# An antibody Fv against a bacterial M48 metallopeptidase

The starting design is an antibody Fv that lies across a helix and the adjoining loop of a bacterial M48 family metallopeptidase. All structures and binding effects here are computed, and none has been measured.

Target: MNNFCKAAAVEAFKAYFTTKGQQRFGDRVNHFAPKVGVRITGIKIKDLGFRWASCGTSGVLNFHWACMMAPLKIIDYIVVHELCHLHQRNHSDRFWNEVDKVMPDYAERKEWLRKHGASLTL

Starting design: VH: QVQLQQSGAELVKPGASVKLSCKASGYTFTSYSMNWVRQRPEQGLEWIGWIFPRNGRTQYNEKFKGKATLTTDTSSSTAYMQLSRLTSEDSAVYFCARDESVSYFDYWGQGTLVTVSA VL: DIVMTQSPATLSVTPGDRVSLSCRASQSIQANVHWYQQKSHESPRLLIKYASSRLSGIPSRFSGSGSGSDFTLSINSVEPEDVGVYYCQNVDGGIFTFGAGTKLELK

Co-folded model of the target and the binder:
């Protein structure tokens, strides 16, 4: 496959995962937002480069399209992590206490992402 | 068995105010936003605004700012919408509806008819 | 602000017809569109979420498709009970927007 064909294939996978991501992340946010006790203002699936997700000041959650390739357990961790930013903007002890209330095994999910997160590419 | 039970029909004069209620049951009231939607005769659906009962945060359709005011009473699991300075253009059915975390409206009340008549 | 444009405004059908209702967004909204049915004198009912995900209990003759800005609700074989108004809806930045609706009626 030449460089043009490879680039076109990557863009096709990005488009596919962006479309499917709206439903997947929407459903997981709907599951966890009541448990975290927060109200978001929207969800976007984007190319975030090296980031997995972000939480804007308006409460819009952004998720990197390639997160769709992660195990559901890791997707859920990313979702809970971003929802908790509506309580605490930085990664203080208070932030991790919020995560722990909803997802007591967060440390092992965080470690998985640290070890394998860079492999979530094409 | 989520239920949203709305208050009864209102007949009011121009310039008056009215306060509509929506009593929720079958779920944790403070965990979901409550929305209000207007439907004028022979017209479509117009979103008015939402309120998040846990902290009282609201967001309004710009068209309804100054017209509608959303509040809640968490002890009775009831959402309220006050409509002020009513005109004949405010005659409509008003629905309350619960949203799934900023996606769609999964449960709707039965609607409250407001008639503004001289 | 996102504008949701539905067409046609009214669709007259015979039971058994296959019909398609159009909803177009003023900009790309990925798959963030939901479809409702409102029968006469009733509250709206959610049929389809995220463009194509049919809710439990909704007859299989209803299906949704599309992504980006162009979306379709299809009814494979219309039944008399399907008479009503169909709305598409989007949310962006906390703001909910409905299309103007398509009225489905019998000939």
């Amino acid at each position: 496959m030449n460089n043009f064909c490879k680039a076109a294939a990557v863009e096709a996978f990005k488009a596919y995962f962006t479309t499917k991501g709206q439903q997947r992340f929407g459903d997981r946010v709907n599951h966890f937002a009541p448990k975290v006790g927060v109200r978001i203002t929207g969800i976007k699936i984007k190319d975030l480069g090296f980031r997995w997700a972000s939480c804007g000041t308006s409460g819009v959650l952004n998720f990197h399209w390639a997160c769709m390739m992660a195990p559901l357990k890791i997707i859920d961790y990313i979702v809970v992590h971003e929802l908790c930013h509506l309580h605490q903007r930085n990664h203080s002890d208070r932030f991790w206490n919020e995560v722990d209330k909803v997802m007591p095994d967060y440390a092992e999910r965080k470690e998985w992402l640290r070890k394998h997160g860079a492999s979530l590419t094409l | 068995q989520v239920q949203l039970q709305q208050s009864g029909a209102e007949l009011v004069k121009p310039g008056a105010s009215v306060k509509l209620s929506c009593k929720a049951s079958g779920y944790t009231f403070t965990s979901y936003s409550m929305n209000w939607v207007r439907q004028r005769p022979e017209q479509g659906l117009e979103w008015i605004g939402w309120i998040f009962p846990r902290n009282g945060r609201t967001q309004y359709n710009e068209k309804f700012k100054g017209k509608a005011t959303l509040t809640t009473d968490t002890s009775s699991s009831t959402a309220y919408m006050q409509l002020s300075r009513l005109t004949s253009e405010d005659s409509a059915v008003y629905f309350c509806a619960r949203d799934e975390s900023v996606s769609y409206f999964d449960y709707w009340g039965q609607g409250t008819l407001v008639t503004v008549s001289a | 602000d996102i504008v949701m444009t539905q067409s046609p405004a009214t669709l007259s059908v015979t039971p058994g017809d296959r019909v398609s209702l159009s909803c177009r967004a003023s900009q790309s909204i990925q798959a963030n569109v939901h479809w409702y049915q409102q029968k006469s004198h009733e509250s709206p009912r959610l049929l389809i979420k995220y463009a194509s995900s049919r809710l439990s209990g909704i007859p299989s003759r209803f299906s949704g498709s599309g992504s980006g800005s162009d979306f379709t609700l299809s009814i494979n074989s219309v039944e008399p009970e399907d008479v009503g108004v169909y709305y598409c809806q989007n949310v962006d930045g906390g703001i909910f927007t409905f299309g103007a609706g398509t009225k489905l009626e019998l000939k």

Residues marked HC or LC belong to the binder's heavy or light chain, numbered sequentially along each, and unmarked residues are the target's.

The heavy chain surrounds R39 in the target loop: HC D99 forms a salt bridge, HC S33 makes a hydrogen bond, and HC W50, HC F52 and HC V102 pack around it. CDR-H1 rests on P34, while CDR-H3 meets the helix at N30. Further along that helix, LC Y50 covers Q22, Q23 and G26, and LC K49 pairs with D27. CDR-L3 bonds backbone to backbone with T41.

## The CDR3 loops at N30 and R39

The first trial is HC S101A, which our model suggests enhances recognition of the target. The serine lies against N30; the alanine keeps that contact, reaches V29 and adds a backbone hydrogen bond to N30. LC Q30 also gains a bond to Q22. A small nonpolar group probably suits the surface beside V29 better than a hydroxyl does. This design becomes the current lead.

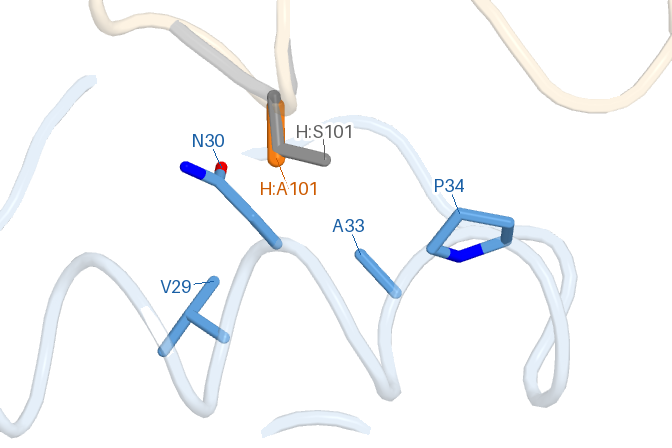
HC S101A beside V29, N30, A33 and P34, with the old side chain gray, the new one orange and target residues blue. In every panel, a dashed line is a polar contact in that particular model; the discussion ignores those that don't recur across predictions.

For the binder carrying HC Y104E/LC F96W, predicted association is strongly disfavored relative to the current lead. HC Y104 hydrogen-bonds to N30 in the starting design, and LC F96 only grazes R39. The variant cannot be placed reliably, so I cannot separate the lost tyrosine from the added bulk of tryptophan.

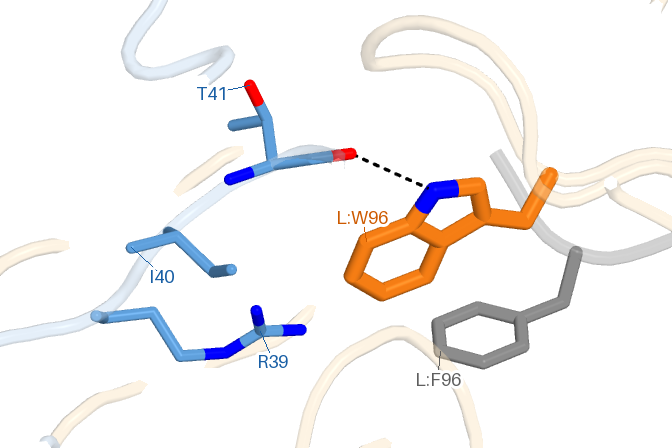
LC F96W with R39, I40 and T41.

For predicted binding, LC F96Y is inconsequential. The new hydroxyl turns a glancing contact with R39 into a hydrogen bond, while HC A101 loses touch with V29. An arginine that already has polar partners may gain little from another. The change is not kept.

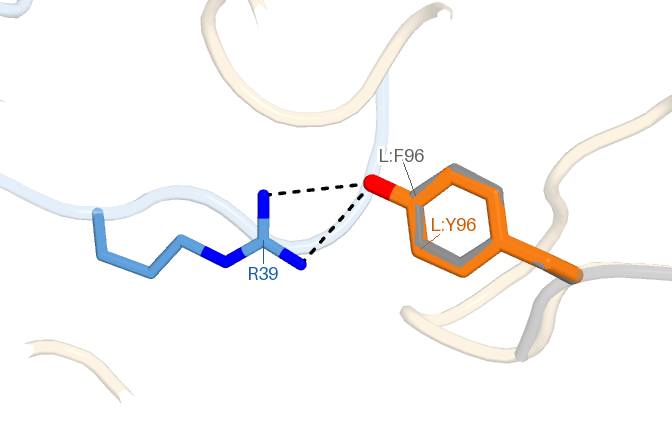
LC F96Y next to R39.

The HC A101Y substitution sharply reduces predicted affinity. The ring reaches N30, A33, P34 and R39 but gives up alanine's V29 contact and backbone bond. Across the interface, LC Y50 loses G26 and its bond to Q23, and LC S53 replaces LC S52 as a partner for Q23. I infer that tyrosine is too large here and shifts the Fv on the helix.

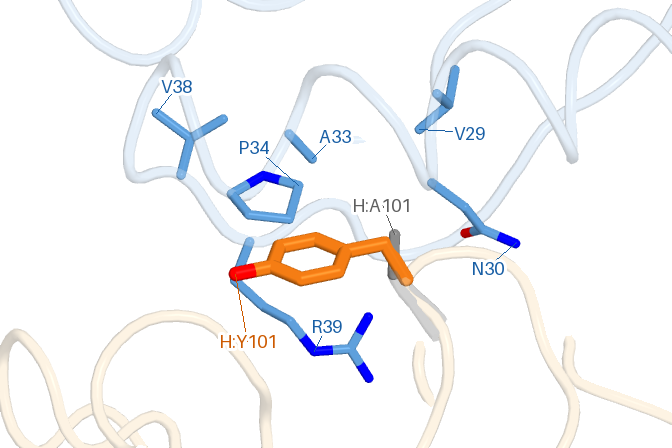
HC A101Y among V29, N30, A33, P34, V38 and R39.

## CDR-H1 at R39 and P34

With HC S33V, the prediction is binding far weaker than the current lead's. Serine both touches and hydrogen-bonds to R39, whereas the valine variant finds no dependable pose. Valine removes the hydroxyl and adds a branch, and either could matter so close to the arginine.

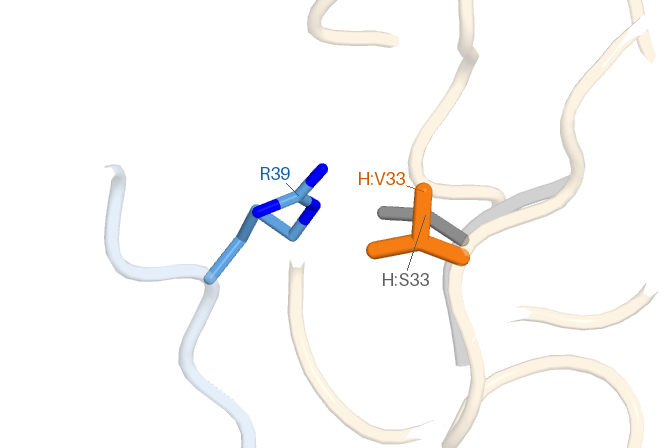
HC S33V near R39, with the variant laid onto the earlier design's pose.

Next the binder is changed by HC Y32E, and what follows is a large predicted impairment. Tyrosine lies against P34, a favorable pairing of aromatic and proline rings. The glutamate variant has no trustworthy placement, plausibly because a carboxylate is a poor substitute against that nonpolar surface.

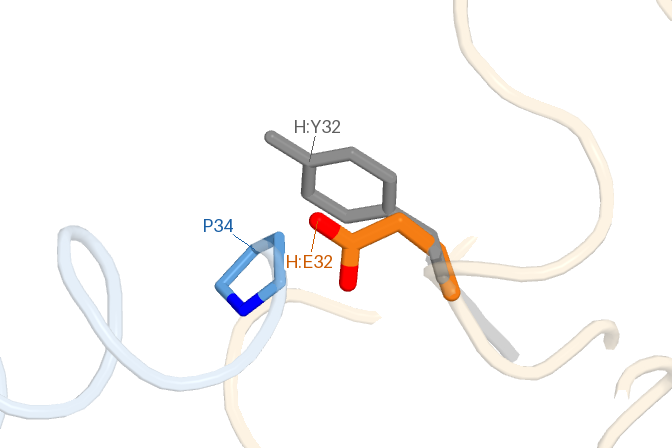
HC Y32E beside P34.

## CDR-H3 and the flanking CDR2 loops

Our model suggests that HC S103Y hinders recognition of the target. Serine scarcely reaches N30, while tyrosine extends to G26 and I43. As with HC A101Y, LC Y50 and LC S52 lose their bonds to Q23 and LC S53 picks one up. The added packing seems to come at the cost of the light chain's seating.

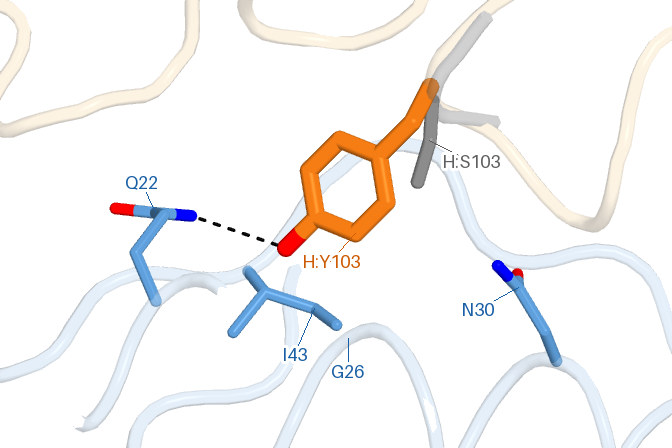
HC S103Y with Q22, G26, N30 and I43.

For the binder carrying HC D99G/HC A101Y, computed association is heavily disfavored. The pair removes the aspartate that bridges to R39 and the alanine that fits against V29 and N30, and no convincing pose emerges. HC A101Y is already very damaging alone, so this says little about the salt bridge itself.

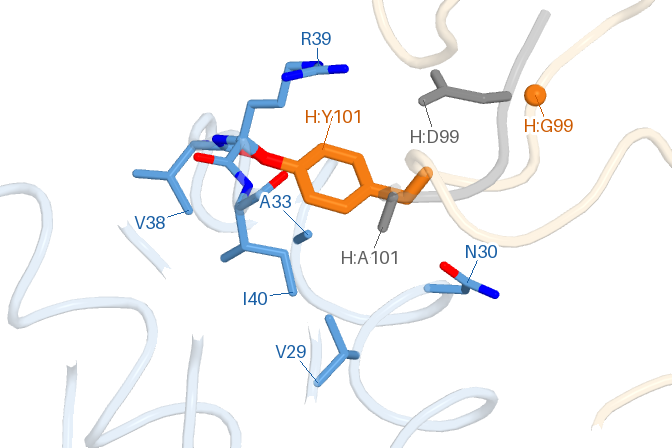
HC D99G/HC A101Y with V29, N30, A33, V38, R39 and I40.

For modelled binding, HC S33A/LC Y50K is very harmful. Alanine cannot supply serine's hydrogen bond to R39, and a flexible, charged lysine replaces the ring spread over Q22, Q23 and G26. The complex is left without a reliable arrangement, and either change could be responsible.

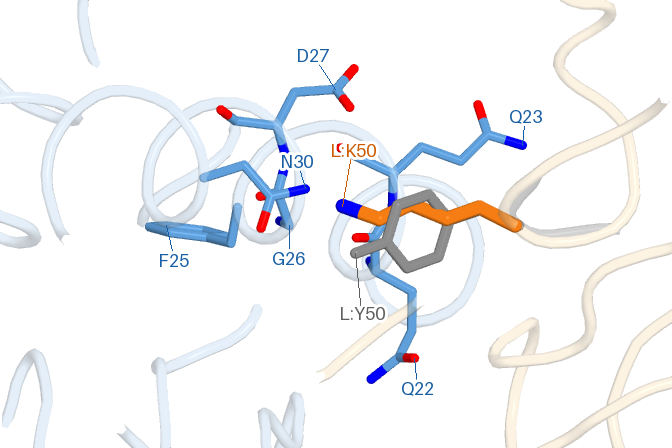
LC Y50K near Q22, Q23, F25, G26, D27 and N30, with the variant laid onto the earlier design's pose.

The HC R54L/HC D99G substitutions greatly reduce predicted affinity. In the current lead, HC R54 touches G37 and hydrogen-bonds to its backbone, and HC D99 pairs with R39. Neither new residue can make those side-chain bonds, and the pose becomes uncertain. Losing polar anchors on the loop is a likely cause, though their shares are unknown.

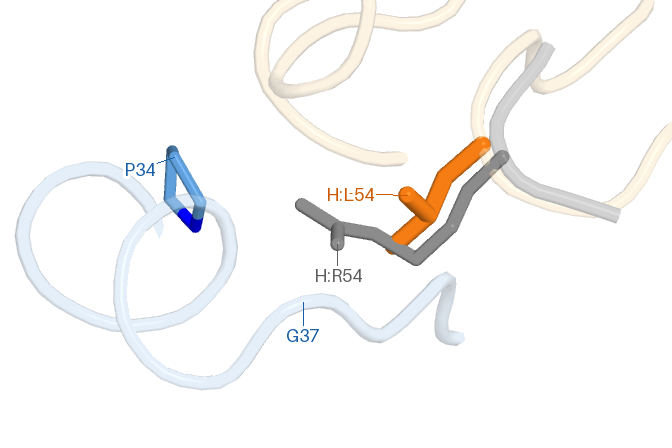
HC R54L near P34 and G37, with the variant laid onto the earlier design's pose.

## The target loop from G37 to T41

With HC V102A/LC G93E, the prediction is improved binding. The alanine keeps valine's contacts with I40 and T41 but lets go of R39, and the glutamate preserves glycine's backbone bond to T41. Meanwhile HC A101 reaches I40, LC Q30 packs against I45, and LC Y50 bonds to N30. A smaller side chain may let CDR-H3 settle closer, but neither change is tested alone. Both enter the current lead.

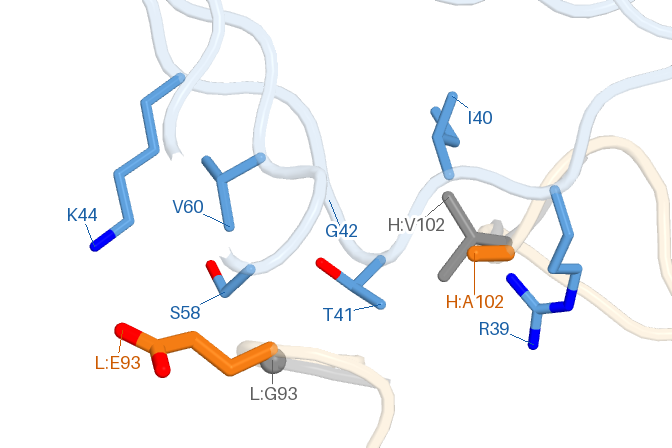
HC V102A/LC G93E with R39, I40, T41, G42, K44, S58 and V60.

The binder is then changed by HC S33W, and a severe impairment is predicted. Tryptophan touches V38 and R39 but lacks serine's hydrogen bond. HC S31 and HC Y32 both come off P34, and HC F52 leaves V38, although HC R54 gains a bond to the P34 backbone. The indole appears to wedge its neighbors away from the target.

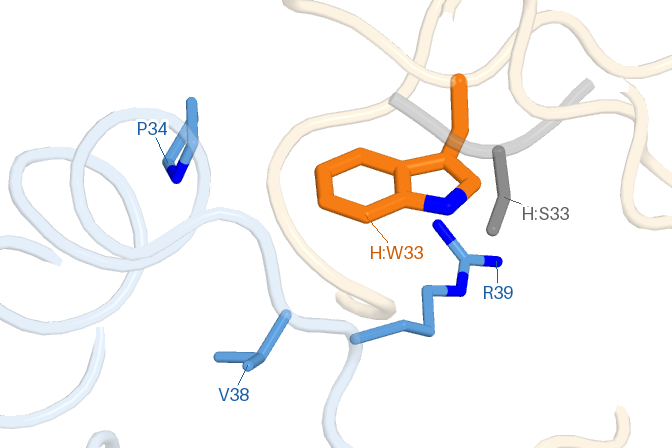
HC S33W with P34, V38 and R39.

Our model suggests that HC S33Q/HC R54K hinders recognition. Lysine retains arginine's bond to the G37 backbone but not its packing. Glutamine touches R39 without hydrogen-bonding to it, and the HC D99 salt bridge disappears. The longer side chain at HC position 33 may disturb R39, though the lysine could contribute to the loss.

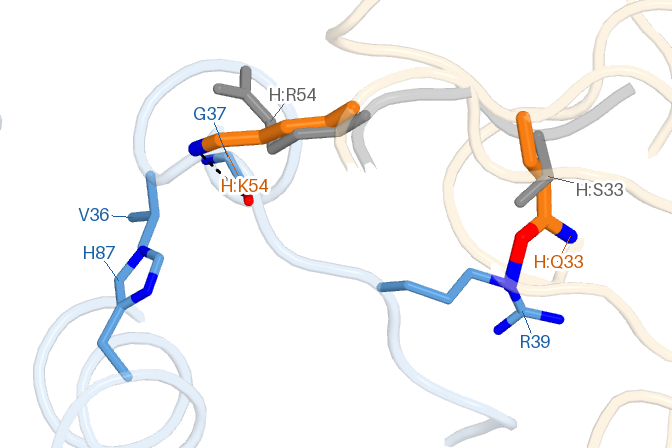
HC S33Q/HC R54K with V36, G37, R39 and H87.

## The light chain at Q22 and K44

For the binder carrying LC N32M/LC D92E, predicted association is on par with the current lead. Methionine keeps asparagine's contact with Q22 and adds a backbone hydrogen bond, while glutamate maintains aspartate's salt bridge to K44. Elsewhere, HC E100 gains a bond to N30 as LC Y50 loses one, and HC A101 leaves I40. The exchanges seem to balance, and neither change is kept.

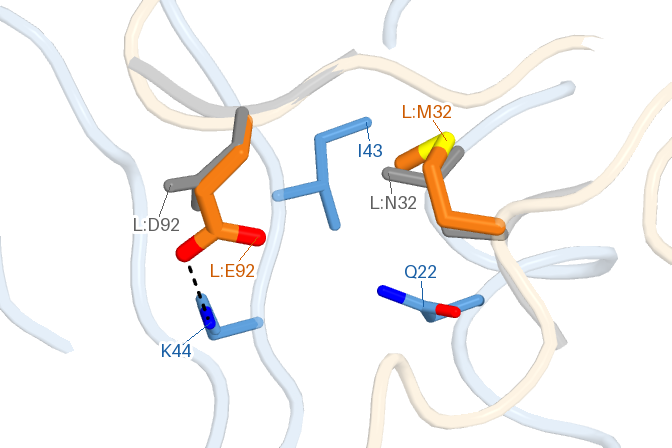
LC N32M/LC D92E with Q22, I43 and K44.

## The base of CDR-H3 and the rim around R39

For predicted binding, HC D106G is beneficial. Neither aspartate nor glycine makes steady contact with the target, and the variant actually loses the HC E100 and LC Y50 contacts with N30 and the HC A101 contact with I40. The contacts do not explain the gain; an effect on loop shape or charge is only a guess. The change joins the current lead.

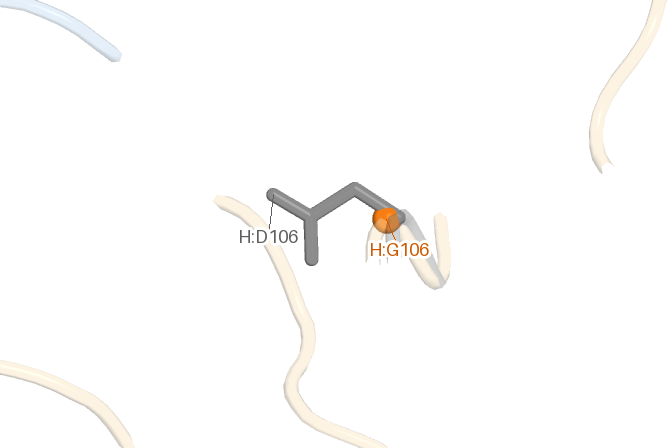
HC D106G, with no target residue close enough to be drawn.

The HC S33T/HC F52Y substitutions reduce predicted affinity. Threonine keeps serine's packing and hydrogen bond with R39, and tyrosine keeps phenylalanine's contacts with V38 and R39 while adding a bond to the G37 backbone. These contacts give no reason for the decline. Crowding by the extra methyl or hydroxyl is possible, but neither is isolated.

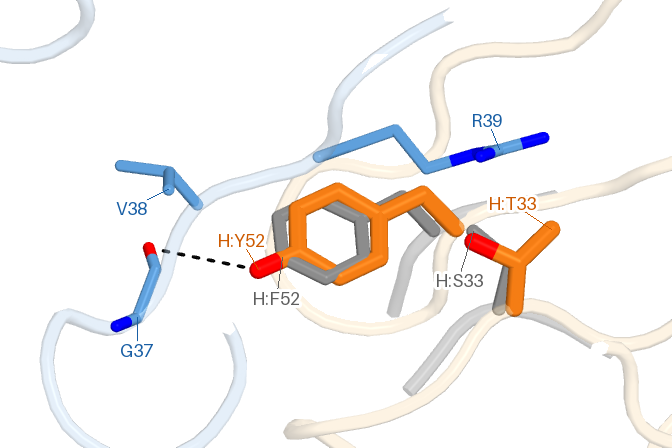
HC S33T/HC F52Y with G37, V38 and R39.

## What this target asks of a binder

The best design carries HC S101A/HC V102A/HC D106G/LC G93E. It is predicted to bind far better than the starting design, with a confidently modelled interface.

Final design: VH: QVQLQQSGAELVKPGASVKLSCKASGYTFTSYSMNWVRQRPEQGLEWIGWIFPRNGRTQYNEKFKGKATLTTDTSSSTAYMQLSRLTSEDSAVYFCARDEAASYFGYWGQGTLVTVSA VL: DIVMTQSPATLSVTPGDRVSLSCRASQSIQANVHWYQQKSHESPRLLIKYASSRLSGIPSRFSGSGSGSDFTLSINSVEPEDVGVYYCQNVDEGIFTFGAGTKLELK

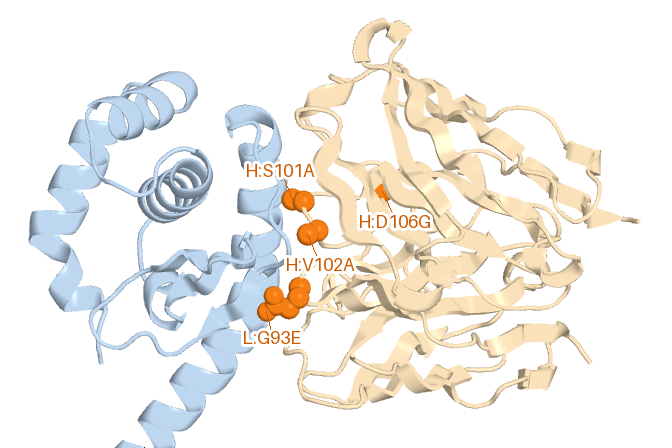
The final complex, with the target pale blue, the binder pale orange and side chains that differ from the start as orange spheres.

The predictions favor keeping R39 enclosed by the HC D99 carboxylate, the small HC S33 hydroxyl and the rings of HC W50 and HC F52. Every variant replacing HC S33 fares worse, although only valine and tryptophan are tested alone. Alongside, P34 favors the aromatic HC Y32 over an acid, and HC R54 supplies a donor for the G37 backbone.

In CDR-H3 the predictions favor small residues: alanine at HC 101 against V29 and N30, serine over tyrosine at HC 103, and glycine at HC 106 away from the target. Alanine at HC 102 and glutamate at LC 93 are supported only as a pair. The best design's light chain keeps the LC Y50 ring on the helix, LC K49 opposite D27, an acid at LC 92 opposite K44, and backbone bonds to T41.

The changes to avoid are bulky side chains at HC 33, 101 and 103, which make new contacts but are predicted to displace established ones. Extra hydrogen bonds alone are no guarantee of better predicted binding on this surface.